Fitting an antibody to a charged helical surface

A surface that mixes acids, bases and exposed hydrocarbon poses an awkward chemical problem. Covering a charged group strips away its water, so a binder must offer a polar partner in exchange while also fitting the nonpolar atoms next door. The surface here belongs to a HigA2-like helix-turn-helix domain-containing protein from Comamonadaceae, and the binder is an antibody Fv. All structures and binding outcomes described are computed, not measured.

Target sequence: MAASSPTVHERARKTQMTILRALQEPGRQVALATSMGISESTVSRLKNDQLEQFSELLAHLGLKVVNQEMQCFPPDQIQALLTLSKVHLASIERPDQLVWE

Starting design: VH: DVQLQESGPSLVKPSQTLSLTCSVTGDSSTSILYSWIRKFPGNRLEYMGYVLLGRRIYYNPSLKSRISITRDTSKNQYYLDLNSVTTEDTATYYCANDLYGYWGQGTLVTVSA VL: DIVLTQSPATLSVTPGNSVSLSCRASQSVGNYLHWYQQKSHESPRLLIKYASTLESGIPSRFRGRGRGTRFRLSINSVETEDFGMYFCQQDDRDPFTFGGGTKLEIK

Structure prediction before any mutation:
Amino acid sequence: MAASSPTVHERARKTQMTILRALQEPGRQVALATSMGISESTVSRLKNDQLEQFSELLAHLGLKVVNQEMQCFPPDQIQALLTLSKVHLASIERPDQLVWE
Amino acid sequence: DVQLQESGPSLVKPSQTLSLTCSVTGDSSTSILYSWIRKFPGNRLEYMGYVLLGRRIYYNPSLKSRISITRDTSKNQYYLDLNSVTTEDTATYYCANDLYGYWGQGTLVTVSA
Amino acid sequence: DIVLTQSPATLSVTPGNSVSLSCRASQSVGNYLHWYQQKSHESPRLLIKYASTLESGIPSRFRGRGRGTRFRLSINSVETEDFGMYFCQQDDRDPFTFGGGTKLEIK
């Protein structure tokens, strides 16, 4: 059965929550204000007054926000990992070698 | 830290409106989302709705015509109204905050004639 | 609505042993699945957020894994304080939904 696609509203909610969670960390709003060269009240206004509409904008554009630490791998690396996994699977002779956690 | 406390009547008659208050104390300056959740007899949990920063409100469609969630920012309180209740609305009602990491103690509401 | 099916409904275990609880979603929820514990006469307590991230203050004997439609909560060396109800919950799709729960009880 094919899964239904998330609605624009659901994607906007997730984007808004992702950004709000990042701002929730202790000291993050103060640090952001300092690094951006703006007041803490301006950061709060961006969060409370503008973020919702911007999140809707991104969702309507088909864009999403991910943590910068997310990694993209070159196709060669993915192919190498698949090749190594295939070699390992070819060595499996018993069902218990596929112990599932 | 944030603390939440549910309050309201423990007994409501059928067809009446169930009204509950979630009082928030402690440092809520970074809070982003408040939710109402209820637990029926038999351990079934139902998500009723949420308020995201007081602007984005969502109601579970199963409750859409009967539910209202509102807030009073000056009192740091969130309110649940559930209209036209029946005995099937008997449950323990919880408010929760910040992706469900902070829960109130819960308040049992019995709907009975 | 996304249906979360938890199994087993009841799990009896002797303290010191390890257990694994299952949650299956009717369609993919990515990693938007969270685990809660509810002991008798207490409010639910968040254990694991986003499938595998341990909530602050939760003992490291709790571990979550999974993505998409299949999720598991493992408890290594169950302690007497761990007995109670365990619920999975998804917030990927509206409405947010909970699983039916697994009761962890002393053998």

Antibody residues carry the prefix H: or L: for the heavy or light chain and are numbered sequentially along each; unprefixed residues belong to the target. Initially, CDR-L3 meets Ser4, Ser5, Glu10, Arg13 and Lys14, while CDR-H2 reaches from Arg13 to the acids Asp49, Glu52 and Glu56. Other loops rest on Met17, Leu20, Arg21 and Gln24. Each mutant is made from, and compared with, the best design so far, called the parent.

Between H:Tyr50Ser/H:Leu53Met/H:Leu99Arg and the parent, the better predicted binder is the parent. In CDR-H2, H:Tyr50 hydrogen-bonds to Arg13 and H:Leu53 rests on Leu20, while H:Leu99 of CDR-H3 lies against Arg21. The mutant has no reliable modelled arrangement, but serine may be too short to reach Arg13, and the new arginine may repel Arg21.

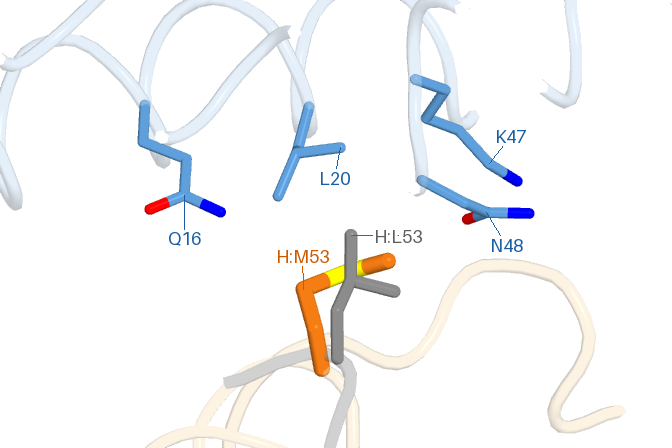
H:Leu53Met beside Gln16, Leu20, Lys47 and Asn48, with the old side chain gray, the new one orange and target residues blue. Here and below, any dashes link polar atoms that lie close in one sampled model; some don't hold up in repeat predictions, and the text doesn't count them.

In H:Ile32Val/H:Arg56Tyr/L:Phe96Leu, computed binding is weaker than in the parent, and the complex is uncertain. H:Ile32 of CDR-H1 normally touches Leu20, L:Phe96 of CDR-L3 covers Arg13, and H:Arg56 of CDR-H2 forms salt bridges with Glu52 and Glu56. Tyrosine cannot supply that charge, which is one plausible cost.

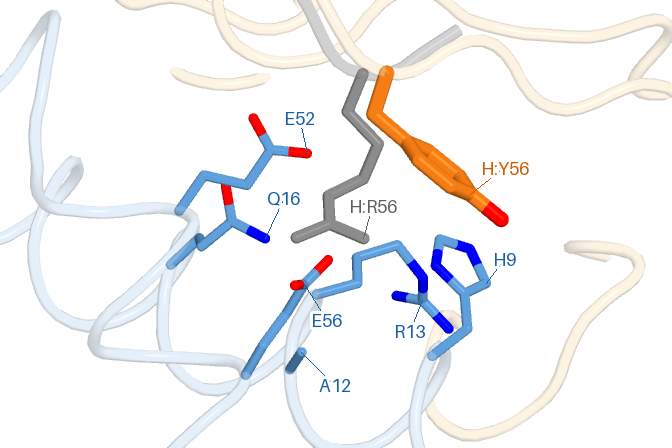
H:Arg56Tyr near His9, Gln16, Glu52 and Glu56.

H:Ile32Ala/H:Arg56Lys/L:Tyr50Phe is predicted to raise affinity and becomes the parent. Lysine gives up the hydrogen bonds to His9 and Gln16 but keeps the salt bridges to Glu52 and Glu56. In CDR-L2, phenylalanine lies on Arg21 as tyrosine did. Alanine withdraws from Leu20, which H:Leu99 now reaches, and hydrophobic contact with Gln24 grows as H:Asp98 loses its hydrogen bond there. This repacking may help, though no change is tested alone.

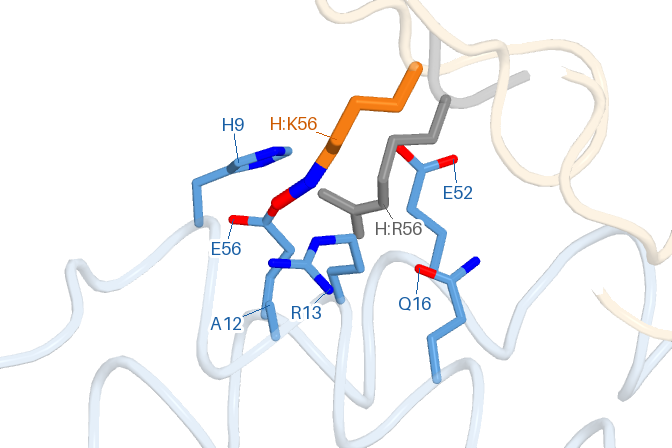
H:Arg56Lys near His9, Gln16, Glu52 and Glu56.

Neither H:Ser31Thr/H:Leu33Phe/H:Leu52Pro nor the parent is clearly the better predicted binder, so the parent stays. In CDR-H1, phenylalanine extends the contact with Met17 to Arg13, Gln16 and Leu20, but threonine loses touch with Lys47. Proline in CDR-H2 leaves Arg13 and only grazes Gln16, and salt bridges to Glu52 and Glu56 are lost. Gains and losses appear to cancel.

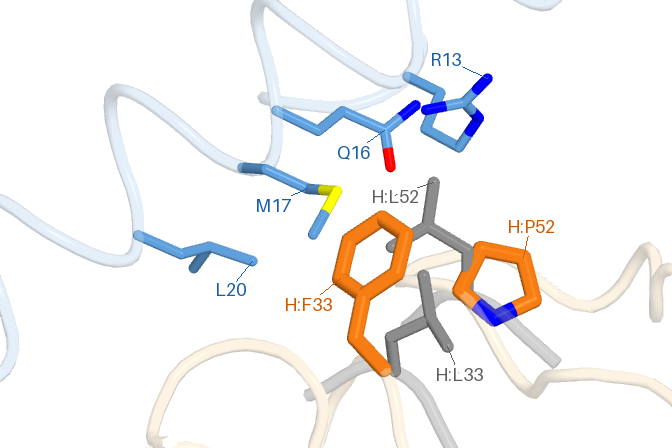
H:Leu33Phe/H:Leu52Pro beside Arg13, Gln16, Met17 and Leu20.

With H:Leu52Gln/H:Leu99His, the modelled association is weaker than the parent's. Glutamine trades packing against Arg13 and Gln16 for a hydrogen bond to Gln16. Histidine merely brushes Gln24, where leucine spanned Met17, Leu20, Arg21 and Gln24, and H:Leu53 also leaves Leu20. The new hydrogen bond seemingly cannot repay the lost nonpolar contact.

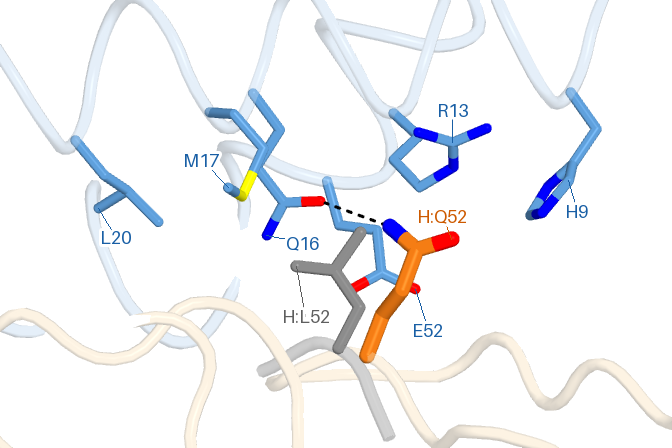
H:Leu52Gln among Arg13, Gln16, Met17 and Leu20.

H:Arg55Leu/H:Lys56Glu/L:Asp92Glu is expected to lower affinity sharply and yields no dependable structure. The parent's CDR-H2 bases pair with Asp49, Glu52 and Glu56, and L:Asp92 of CDR-L3 pairs with Lys14. The light-chain change keeps its charge, whereas the heavy-chain changes remove both bases and aim an acid at acids, probably causing repulsion.

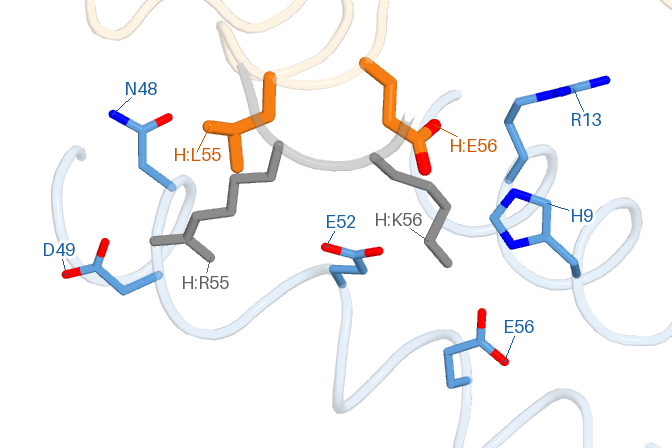
H:Arg55Leu/H:Lys56Glu near Asn48, Asp49, Glu52 and Glu56.

Against H:Arg55Asp/L:Arg93Ser/L:Phe96Tyr, the parent is by far the better predicted binder. L:Arg93 of CDR-L3 ordinarily hydrogen-bonds to Ser4 and Ser5 and forms a salt bridge with Glu10, a span that serine is unlikely to cover. The mutant also puts an acid near Asp49 and Glu52 and adds a hydroxyl to the ring on Arg13. Its placement is too uncertain to separate these effects.

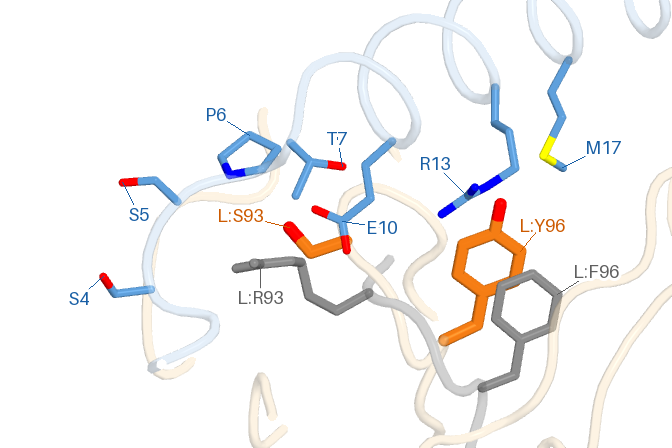
L:Arg93Ser/L:Phe96Tyr near Ser4, Ser5, Glu10 and Arg13.

For H:Leu33Trp/H:Lys56Leu/L:Asp94Tyr, computed binding is much weaker, and no convincing complex emerges. Leucine cannot replace the lysine's salt bridges, and tryptophan may crowd Met17. Although L:Asp94 of CDR-L3 sits close to the like-charged Glu10, it also hydrogen-bonds to His9 and pairs with Arg13, so removing its charge may cost more than it relieves.

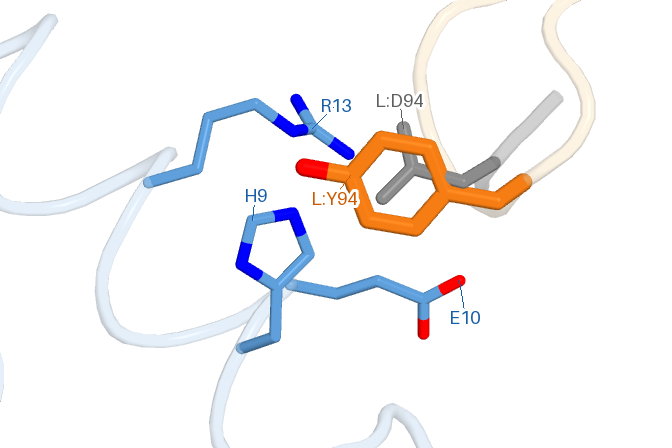
L:Asp94Tyr, laid onto the parent's pose, near His9, Glu10 and Arg13.

H:Tyr50Ile/L:Phe50Ala/L:Arg93Tyr brings a large predicted loss of affinity, without a trustworthy structure. Isoleucine lacks the hydroxyl that H:Tyr50 offers His9 and Arg13, alanine offers Arg21 little surface, and tyrosine has no charge for Glu10. Any of these could contribute.

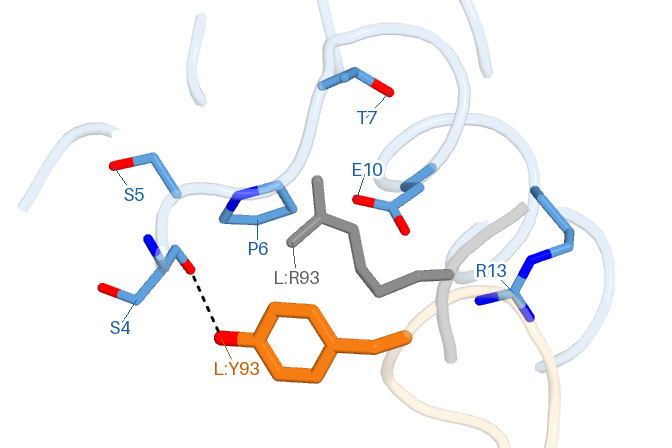
L:Arg93Tyr near Ser4, Ser5, Pro6 and Glu10.

Comparing H:Tyr50Ile/H:Tyr100Met/L:Phe50Leu with the parent, the predictions strongly favor the parent. The rings replaced lie against Arg13, Gln24 (from CDR-H3) and Arg21, respectively. The mutant cannot be placed with confidence, but flat aromatic faces may suit these long side chains, with their planar ends, better than aliphatic groups do.

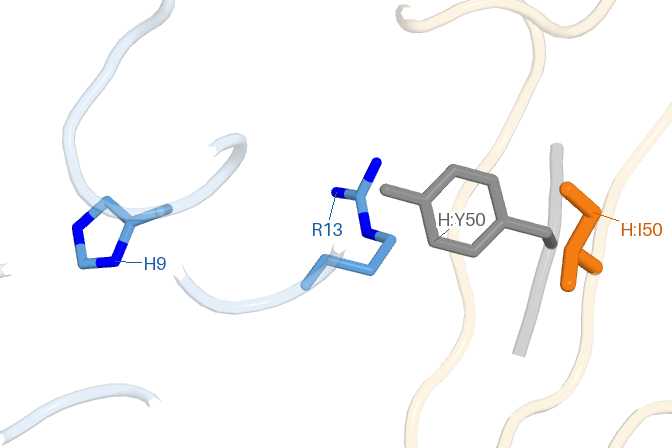
H:Tyr50Ile beside His9 and Arg13.

In H:Lys56Tyr/L:Phe50Tyr, expected binding is far weaker and the geometry unresolved. The light-chain change simply restores the starting residue at Arg21. Suspicion therefore falls more on the heavy chain, where tyrosine again removes the positive charge facing Glu52 and Glu56.

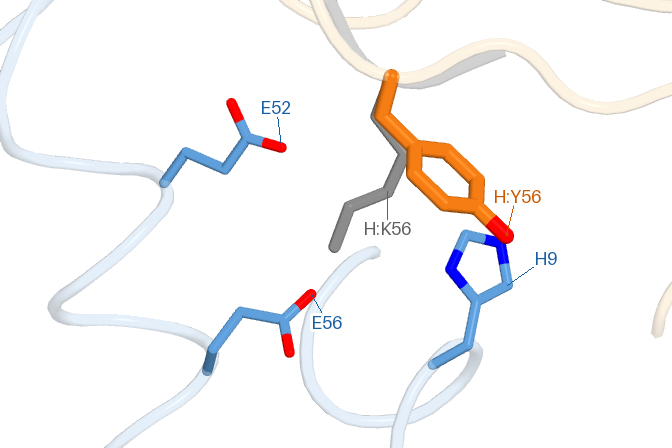
H:Lys56Tyr, laid onto the parent's pose, near His9, Glu52 and Glu56.

H:Leu53Ile/H:Asp98Met is computed to enhance affinity and is carried forward. Isoleucine keeps the contact with Leu20, adds packing against Gln16, Lys47 and Asn48, and hydrogen-bonds to Gln16 through its backbone. The backbones of H:Gly54 and H:Lys56 now engage Glu52, while H:Arg55 loses its salt bridge there. Neither residue at H:98 in CDR-H3 holds a steady contact, so a better-seated CDR-H2 is the likelier explanation, although methionine could act indirectly.

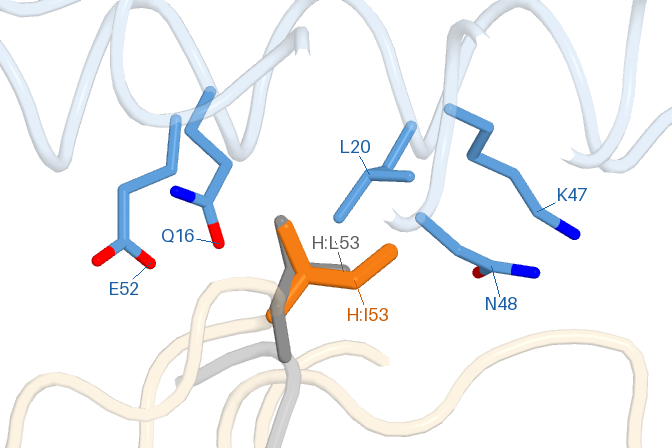
H:Leu53Ile among Gln16, Leu20, Lys47, Asn48 and Glu52.

Between L:Phe50Tyr/L:Arg93Ser and the new parent, the parent is the much better predicted binder. Tyrosine keeps the packing on Arg21 and adds a hydrogen bond, but serine only skims Glu10 and Arg13, abandoning the arginine's bonds to Ser4, Ser5 and Glu10. CDR-H2 also loses contacts with Gln16 and Glu52. Together with the earlier substitutions at L:93, this suggests that the arginine is an anchor.

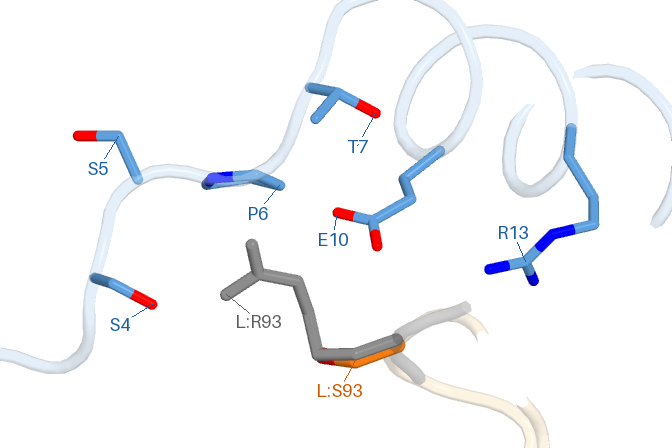
L:Arg93Ser near Ser4, Ser5, Glu10 and Arg13.

In H:Arg55Gly/L:Tyr32Glu/L:Asp91Gly, predicted binding is stronger, and this mutant becomes the parent. Glutamate in CDR-L1 turns a packing contact with Lys14 into a salt bridge, a plausible source of the gain. Glycine at L:91 in CDR-L3 preserves the backbone hydrogen bond to Arg13, which needs no side chain. H:Arg55 had only a marginal contact with Glu52 by this stage, so the earlier losses on replacing it may reflect the accompanying changes or the different parent.

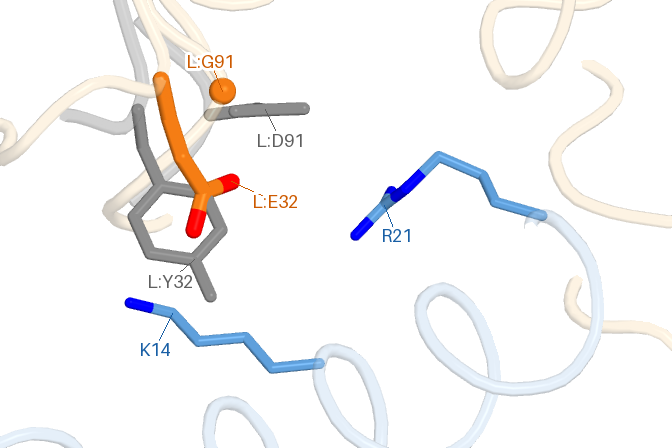
L:Tyr32Glu/L:Asp91Gly near Lys14 and Arg21.

L:Arg93Asn/L:Phe96Tyr is predicted to reduce affinity greatly and gives no credible complex. Asparagine can form hydrogen bonds but lacks the length and charge with which arginine links Ser4 and Ser5 to Glu10. The tyrosine near Arg13 is never tested without a change at L:93, so its own effect remains unknown.

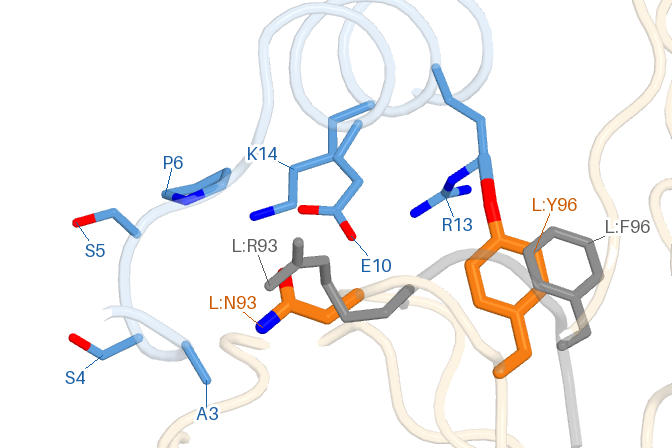
L:Arg93Asn/L:Phe96Tyr near Ser4, Ser5, Glu10 and Arg13.

The best design overall combines H:Ile32Ala/H:Leu53Ile/H:Arg55Gly/H:Arg56Lys/H:Asp98Met with L:Tyr32Glu/L:Tyr50Phe/L:Asp91Gly. It is predicted to bind far better than the starting design, with moderate confidence in the modelled interface.

Final design: VH: DVQLQESGPSLVKPSQTLSLTCSVTGDSSTSALYSWIRKFPGNRLEYMGYVLIGGKIYYNPSLKSRISITRDTSKNQYYLDLNSVTTEDTATYYCANMLYGYWGQGTLVTVSA VL: DIVLTQSPATLSVTPGNSVSLSCRASQSVGNELHWYQQKSHESPRLLIKFASTLESGIPSRFRGRGRGTRFRLSINSVETEDFGMYFCQQGDRDPFTFGGGTKLEIK

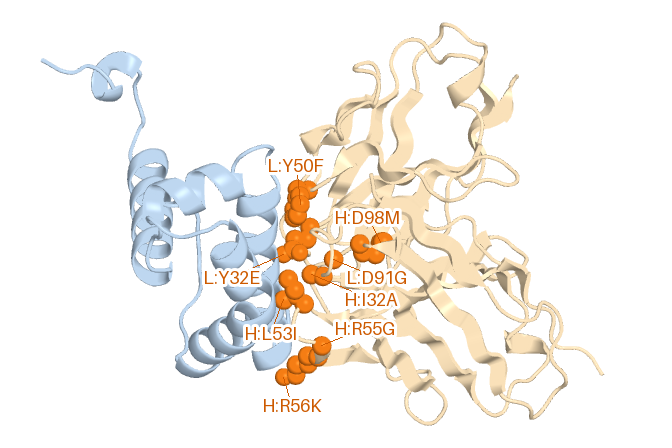
The final complex, with the target pale blue, the antibody pale orange and side chains that differ from the start as orange spheres.

For this target, the predictions favor charges matched locally around a nonpolar patch. Arginine at L:93 serves Ser4, Ser5 and Glu10, and a base at H:56, lysine in the best design, faces Glu56. Acids at L:32 and L:92 meet Lys14, and another at L:94 meets Arg13. Aromatic rings at H:50, L:96, L:50 and H:100 cover Arg13, Arg21 and Gln24, with the H:50 hydroxyl adding hydrogen bonds. Hydrophobic side chains at H:33, H:52, H:53 and H:99 suit the stretch around Gln16, Met17 and Leu20, while the CDR-H2 backbone holds Glu52. Small residues are tolerated at H:32, H:55 and L:91.

The predictions disfavor removing the positive charge at L:93 or H:56, pointing acids toward Glu52 and Glu56, stripping away the aromatic rings, and making H:52 and H:99 polar. Because every mutant carries several changes, these preferences are inferred from combinations, and they are best supported at L:93 and H:56, where the pattern recurs with different replacements.